# Side-chain swaps in a minibinder against a HicB-like antitoxin

The target is a bacterial HicB-like antitoxin domain-containing protein.

Target sequence: MVKKTHKIKRTKFDGQLRFPIILRKEPEGGFTVLVPALPGCITFGRDIDEAQKMAKEAIELYLEDMIERGEPIPNESPTYTGEVTIDLPRKTASFTHA

Starting binder: SIDLDRVELLGASRRIDPGRVEWIIRVRLGDEVIKLKAITDEPMPETGKEAERAALRIAKRRLAQ

Structure prediction before any mutation:
């Protein structure tokens, strides 16, 4: 049996890892944060600075759990982002998010 | 007993299996930082606010046990 001391320490990373994040502004304010490289990693921030801070916490927890389970940390593949412009047909468009 | 109204969410993350979500949650309770894990059958939250609310609810439930 292992009995924890009165304080649980966070696992710290020895090097720097980079994870792309996506910030989705919510209609009621704030940002949902998604981490594409880490399935299920989702969090929230009231502004962009808080969203980044909360993303860091969520990613660290995700990676700590992977390390505790002996799973390899995902290596970042090169990530490219871009945009495409879509011209909709002459009909009026309806969007799923009303 | 624990004052659940003083539980502060520091961070939470989720790992997904089909039909299951494993939560990894870090909270502050007074001077203590506590890491909690839980598995739920609930659907994956669709927004960060839903995720934050669920994480806090789950953490309070675990601390009440």
């Amino acid at each position: 049996m292992v009995k924890k001391t009165h304080k649980i320490k966070r696992t710290k990373f020895d090097g720097q890892l980079r994870f792309p994040i996506i910030l989705r502004k919510e209609p009621e304010g704030g940002f949902t944060v998604l981490v594409p490289a880490l399935p299920g990693c989702i969090t929230f921030g009231r502004d962009i600075d808080e969203a980044q801070k909360m993303a860091k916490e969520a990613i660290e927890l995700y990676l700590e759990d992977m390390i505790e389970r002996g799973e390899p940390i995902p290596n970042e593949s090169p990530t490219y982002t871009g945009e495409v412009t879509i011209d909709l047909p002459r009909k009026t468009a309806s969007f799923t998010h009303a | 007993s624990i004052d659940l109204d003083r539980v502060e969410l520091l961070g939470a993350s989720r790992r997904i299996d089909p039909g299951r979500v494993e939560w990894i949650i870090r909270v502050r309770l007074g001077d203590e930082v506590i890491k909690l894990k839980a598995i739920t059958d609930e659907p994956m939250p669709e927004t960060g606010k839903e995720a934050e609310r669920a994480a806090l609810r789950i953490a309070k439930r675990r601390l009440a046990q």

All structures and effects below were computed by comparing predicted interfaces, and none was measured.

## 1. L10V

L10, on the binder's first strand, only grazed the target's M54 and E57. With valine there, computed binding was essentially unchanged. V10 rested against E57, while binder R26 lost its salt bridge to that residue, so the two changes may have offset each other. The starting design remained the parent, the best design so far.

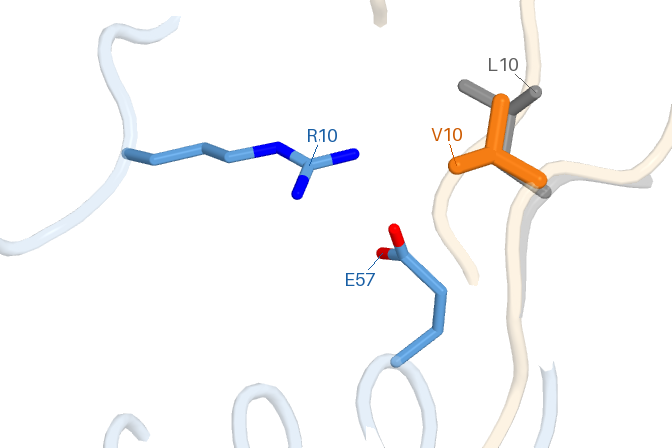
L10V near target R10 and E57, with the old side chain gray, the new one orange and target residues blue. The close-ups each come from a single predicted structure, whose polar contacts are dashed; the description keeps to bonds found in a majority of the models.

## 2. R14L and K49R

Binder R14, on the first strand, hydrogen-bonded to the backbone of target G40 and I42 and leaned on I42. K49, in the helix, lay against target F44. The modelled interface improved, and this candidate became the parent.

L14 made only glancing contacts. R49 kept F44, added a salt bridge and a backbone hydrogen bond with target E26, and bonded to the backbone of G29. Arginine's broad, charged tip plausibly suited this acidic patch, although the two swaps' contributions could not be separated.

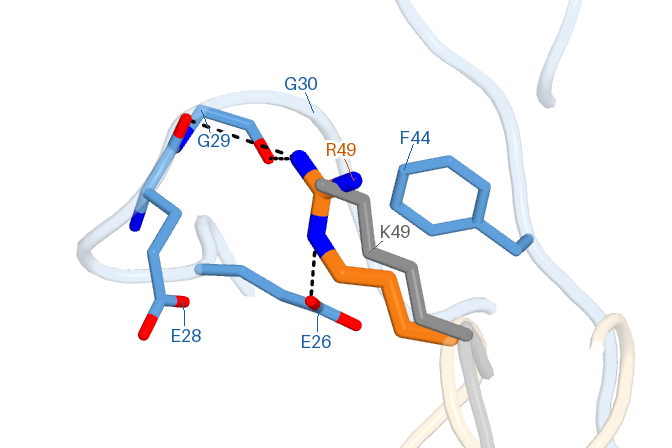
K49R beside target E26, G29 and F44.

## 3. R49A

This candidate cut back binder R49, which touched target E26, G29 and F44. The predicted loss was large, and the parent stayed. A49 still met F44, but the links to E26 and G29 vanished, as did binder G48's backbone bond to E26. A long, positive side chain probably mattered beside that glutamate.

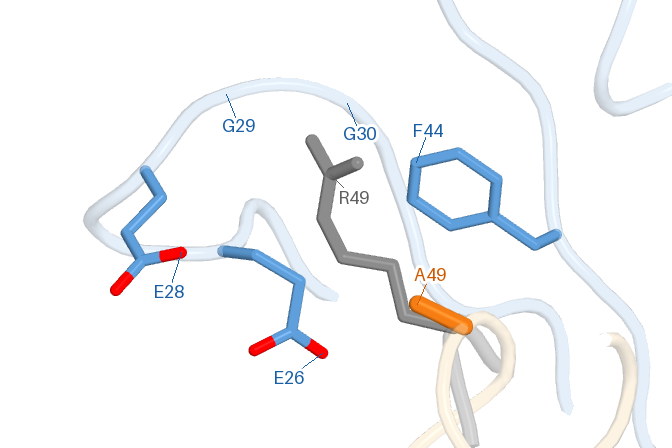
R49A with target E26, G29 and F44.

## 4. E52D

E52, in the binder's helix, lay against target F44 and near the like-charged E50. Shortening it by one carbon was predicted to be advantageous, making this the new parent. D52 hydrogen-bonded to target T43, and binder L14 gained a backbone-to-backbone bond with target G40. Although a few contacts disappeared elsewhere, the shorter acid may have let the binder settle more snugly against this strand.

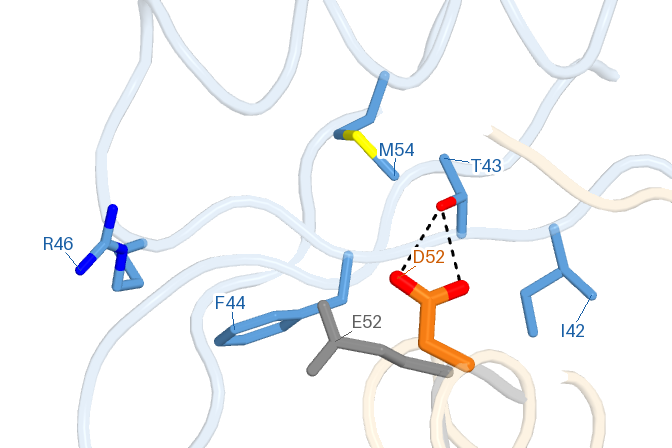
E52D next to target T43 and F44.

## 5. L10V, S13A and I39L

Binder L10 brushed target M54 and E57, while S13 touched Y62 and hydrogen-bonded to the backbone of A58. I39, on the third strand, had no lasting target contact. Computed binding went up, and all three swaps were carried forward.

V10 rested on E57, A13 kept only Y62, and L39 stayed clear of the target. Binder D52 gained a bond to the backbone of target F44. Valine had made little difference earlier, which pointed toward the other swaps without isolating either.

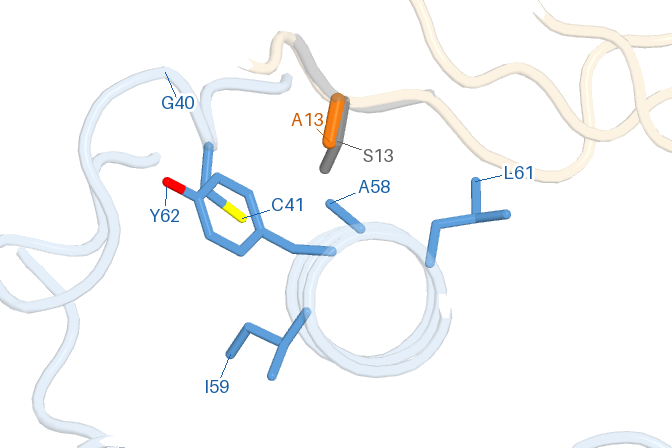
S13A near target A58, L61 and Y62.

## 6. R15I

R15, on the binder's first strand, lay along target Y62, D65 and R69 and formed salt bridges with D65 and E71. With isoleucine in its place, the modelled interface deteriorated sharply, so the parent was kept. I15 retained only Y62. A short, branched hydrocarbon could pair with neither acid, which probably explained the loss.

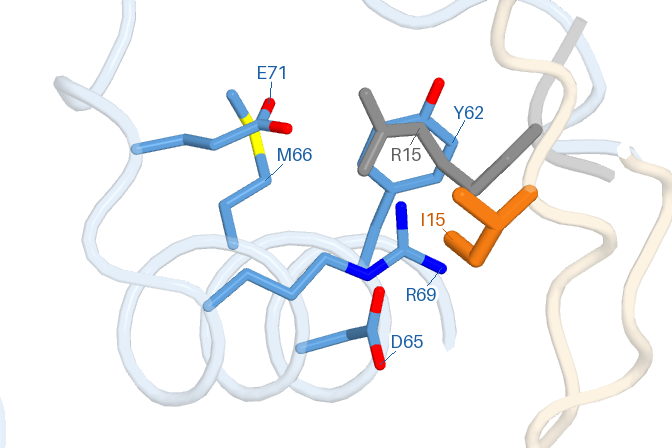
R15I among target Y62, D65, R69 and E71.

## 7. R15E, G48N and D52T

Binder R15 bridged target D65 and E71, G48 bonded through its backbone to E26 and T32, and D52 bonded to T43 and F44. The combination was predicted to be severely damaging and was dropped.

The model could no longer place the binder reliably, so new contacts could not be read. A glutamate facing two acids was an obvious suspect, but crowding at position 48 or loss of the aspartate could also have contributed.

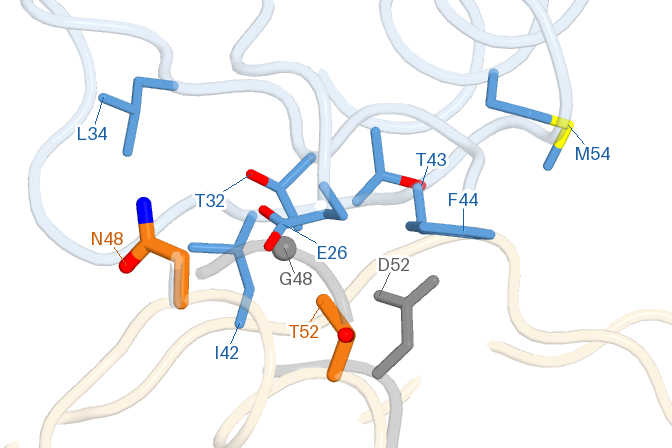
D52T and G48N with target E26, T32, T43 and F44.

## 8. V10N and D52L

Binder V10 sat against target E57, and D52 hydrogen-bonded to T43 and the backbone of F44. Computed binding fell steeply, leaving the parent in place. N10 hardly reached E57, and L52 touched F44 without either hydrogen bond. Leucine's lack of a polar tip was a plausible cause, though looser packing at position 10 may have shared the blame.

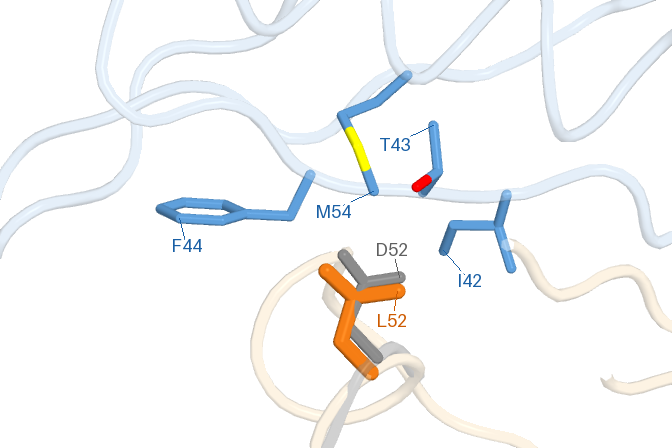
D52L beside target I42, T43 and F44.

## 9. A12W

A12, on the binder's first strand, lightly touched target I42, A58 and L61. Tryptophan brought a large predicted loss and was not kept.

W12 packed against target T43 and F44 and made a backbone bond to T43. However, binder I16 left G40, and binder G48 and R49 lost their backbone bonds to E26. The bulky ring seemed to win local contacts by displacing the binder elsewhere.

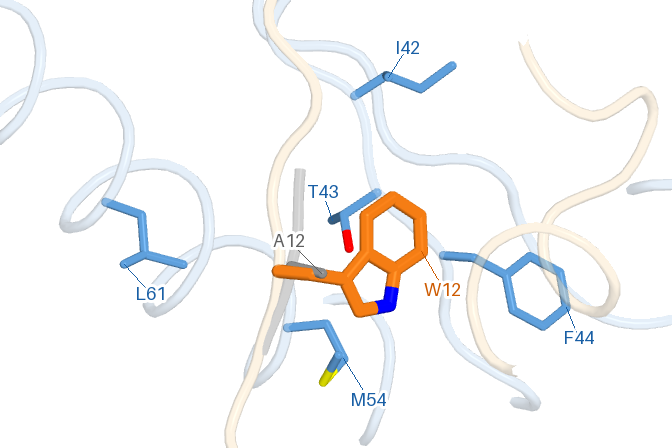
A12W near target I42, T43 and F44, with the old binder laid onto the new pose.

## 10. I24L, R26K and R49K

On the binder's second strand, I24 covered target L61 and D65, while R26 touched R10 and L61 and paired with E64. Binder R49 engaged E26, G29 and F44. The trio was predicted to be tolerated, with no clear gain, so the parent stood.

L24 kept both contacts. K26 kept L61, paired with target E57 instead and no longer sat near the positive R10. K49 retained only F44. Either the other swaps compensated, or length and charge at position 49 mattered more than arginine's particular bonds.

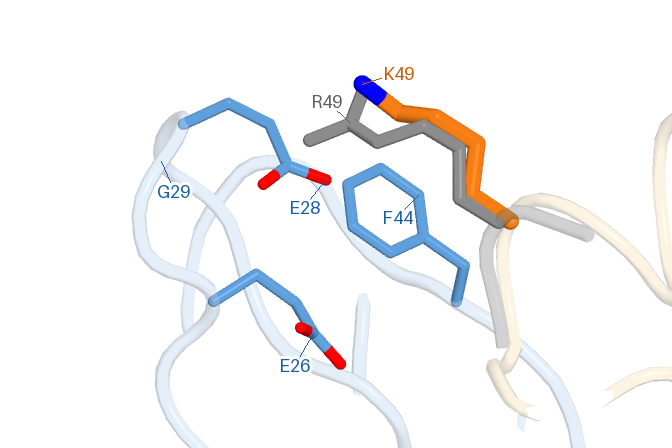
R49K with target E26, G29 and F44.

## 11. A13T and R26Y

Binder A13 nestled against target Y62, and R26 lay on R10 and L61 while pairing with E64. The modelled interface deteriorated badly, with no dependable binding position, and the parent was retained. Branched threonine may have crowded the target helix, and tyrosine could not supply a salt bridge, but neither explanation was tested alone.

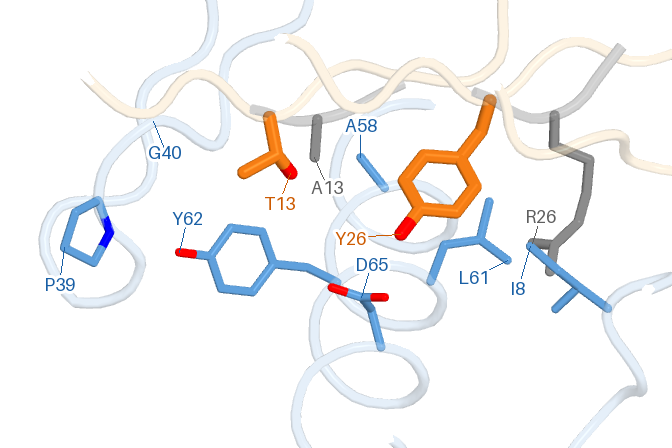
R26Y and A13T near target A58, L61 and Y62.

## 12. E22D and I24T

Binder E22, on the second strand, paired with target R69 close to the like-charged D65, and I24 covered L61 and D65. Computed binding went down, and both swaps were discarded.

D22 preserved the salt bridge, but T24 touched only L61, and binder L14 lost its backbone bond to target G40. Reduced hydrophobic cover at position 24 was a reasonable guess, though the shorter acid could also have mattered.

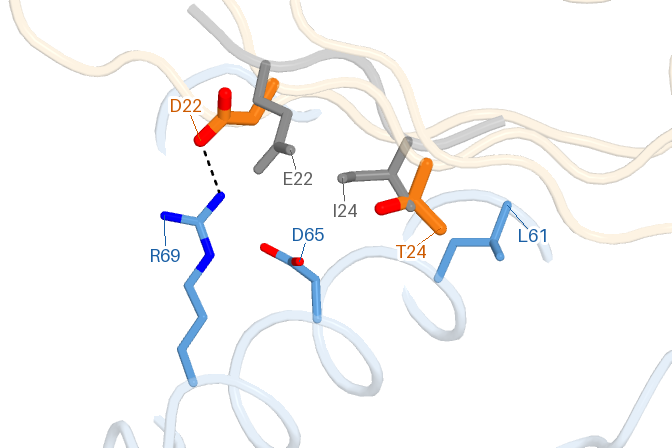
I24T and E22D facing target L61, D65 and R69.

## 13. R15Y and I24V

Binder R15 formed salt bridges with target D65 and E71, and I24 lay across L61 and D65. This pair of swaps gave a heavy predicted loss, so the parent remained.

V24 kept its contacts. Y15 packed on target Y62, M66 and R69 and hydrogen-bonded to E71, but both salt bridges were gone, as was the one between binder D17 and target R69. As with isoleucine, the missing charge at position 15 was the likeliest cause, though valine's share was unknown.

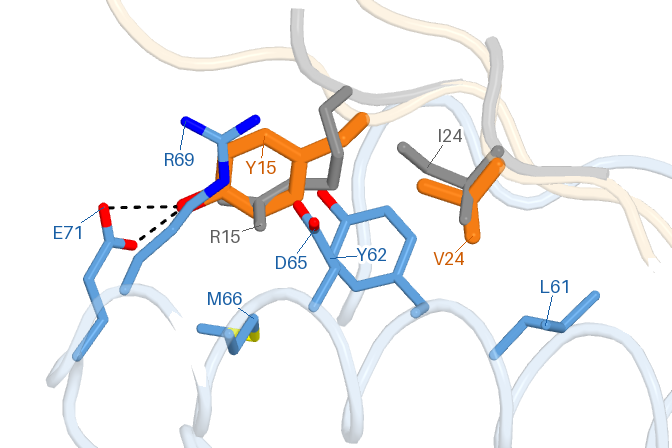
R15Y and I24V along target L61, Y62, D65 and E71.

## 14. I25W, R26V and P45R

Binder I25 skimmed target L61, R26 touched R10 and L61 and paired with E64, and the loop residue P45 just reached I42. Together the swaps were predicted to be highly damaging and were set aside. No trustworthy arrangement of the complex emerged. Valine removed a charge, while tryptophan's bulk or the loss of a rigid proline might have disturbed the binder's own fold.

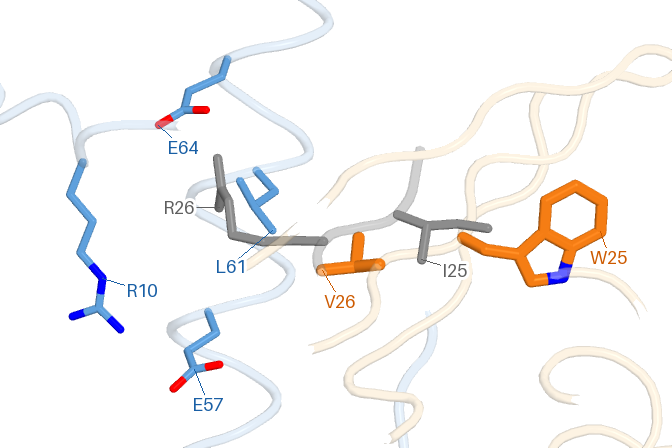
R26V and I25W near target R10, L61 and E64.

## 15. A13K and I24H

Binder A13 met target Y62, and I24 rested on L61 and D65. Computed binding dropped drastically, and the parent was unchanged. The binder's placement was too uncertain to show contacts. Lysine may have been too long for the space, or histidine too polar to cover L61.

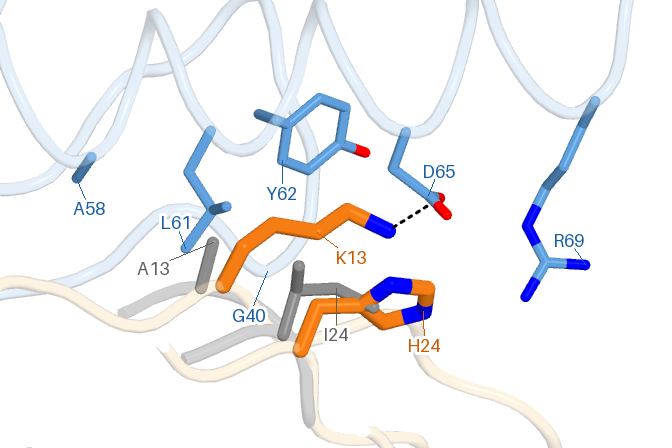
A13K and I24H near target L61, Y62 and D65.

## 16. A13S

This candidate restored the original serine at binder position 13, where alanine touched target Y62. The result was a large predicted loss, and alanine stayed.

S13 regained its bond to the backbone of target A58, but binder L14 and I16 lost their contacts with G40, and R15 no longer packed on target R69. The extra hydroxyl apparently shifted the strand. This single reversal suggested that S13A had contributed to the gain in candidate 5.

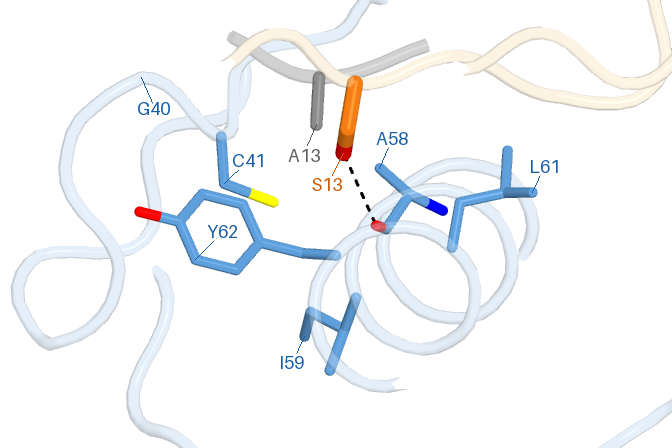
A13S beside target G40, A58 and Y62.

## What the predictions favor

The best design was candidate 5, which carried L10V, S13A, R14L, I39L, K49R and E52D. Its modelled interface was confident and far better than the starting one.

Final binder: SIDLDRVELVGAALRIDPGRVEWIIRVRLGDEVIKLKALTDEPMPETGREADRAALRIAKRRLAQ

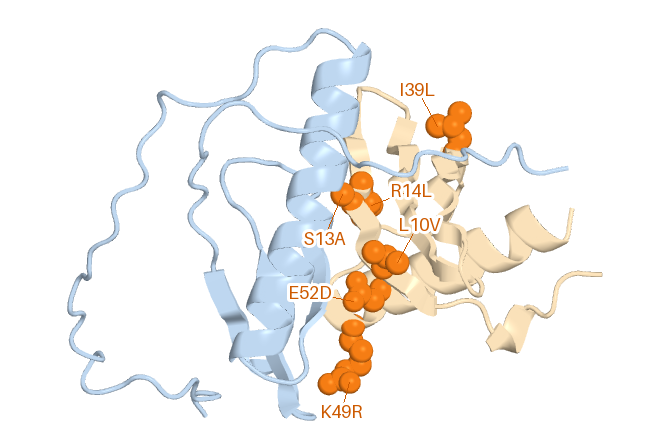
The final complex, with the target pale blue, the binder pale orange and side chains that differ from the start as orange spheres.

Along the target's helix, the predictions favored small, nonpolar alanine at binder position 13 against Y62, and arginine at 15 to reach D65 and E71. With less direct evidence, they favored isoleucine or leucine at 24 over L61, and a positive residue at 26 near E57 and E64. Binder K35 and K37 also paired with this helix's acids but were never varied.

Along the target's strands, they favored a long, positive side chain at binder position 49, by E26 and F44, and aspartate at 52 to bond with T43. The backbone bond from binder L14 to target G40 appeared worth preserving.

The swaps to avoid were those that added bulk at position 12, put a hydroxyl at 13, or removed the positive charge at 15 or 49. New local contacts were not predicted to help when they came at the expense of established ones elsewhere.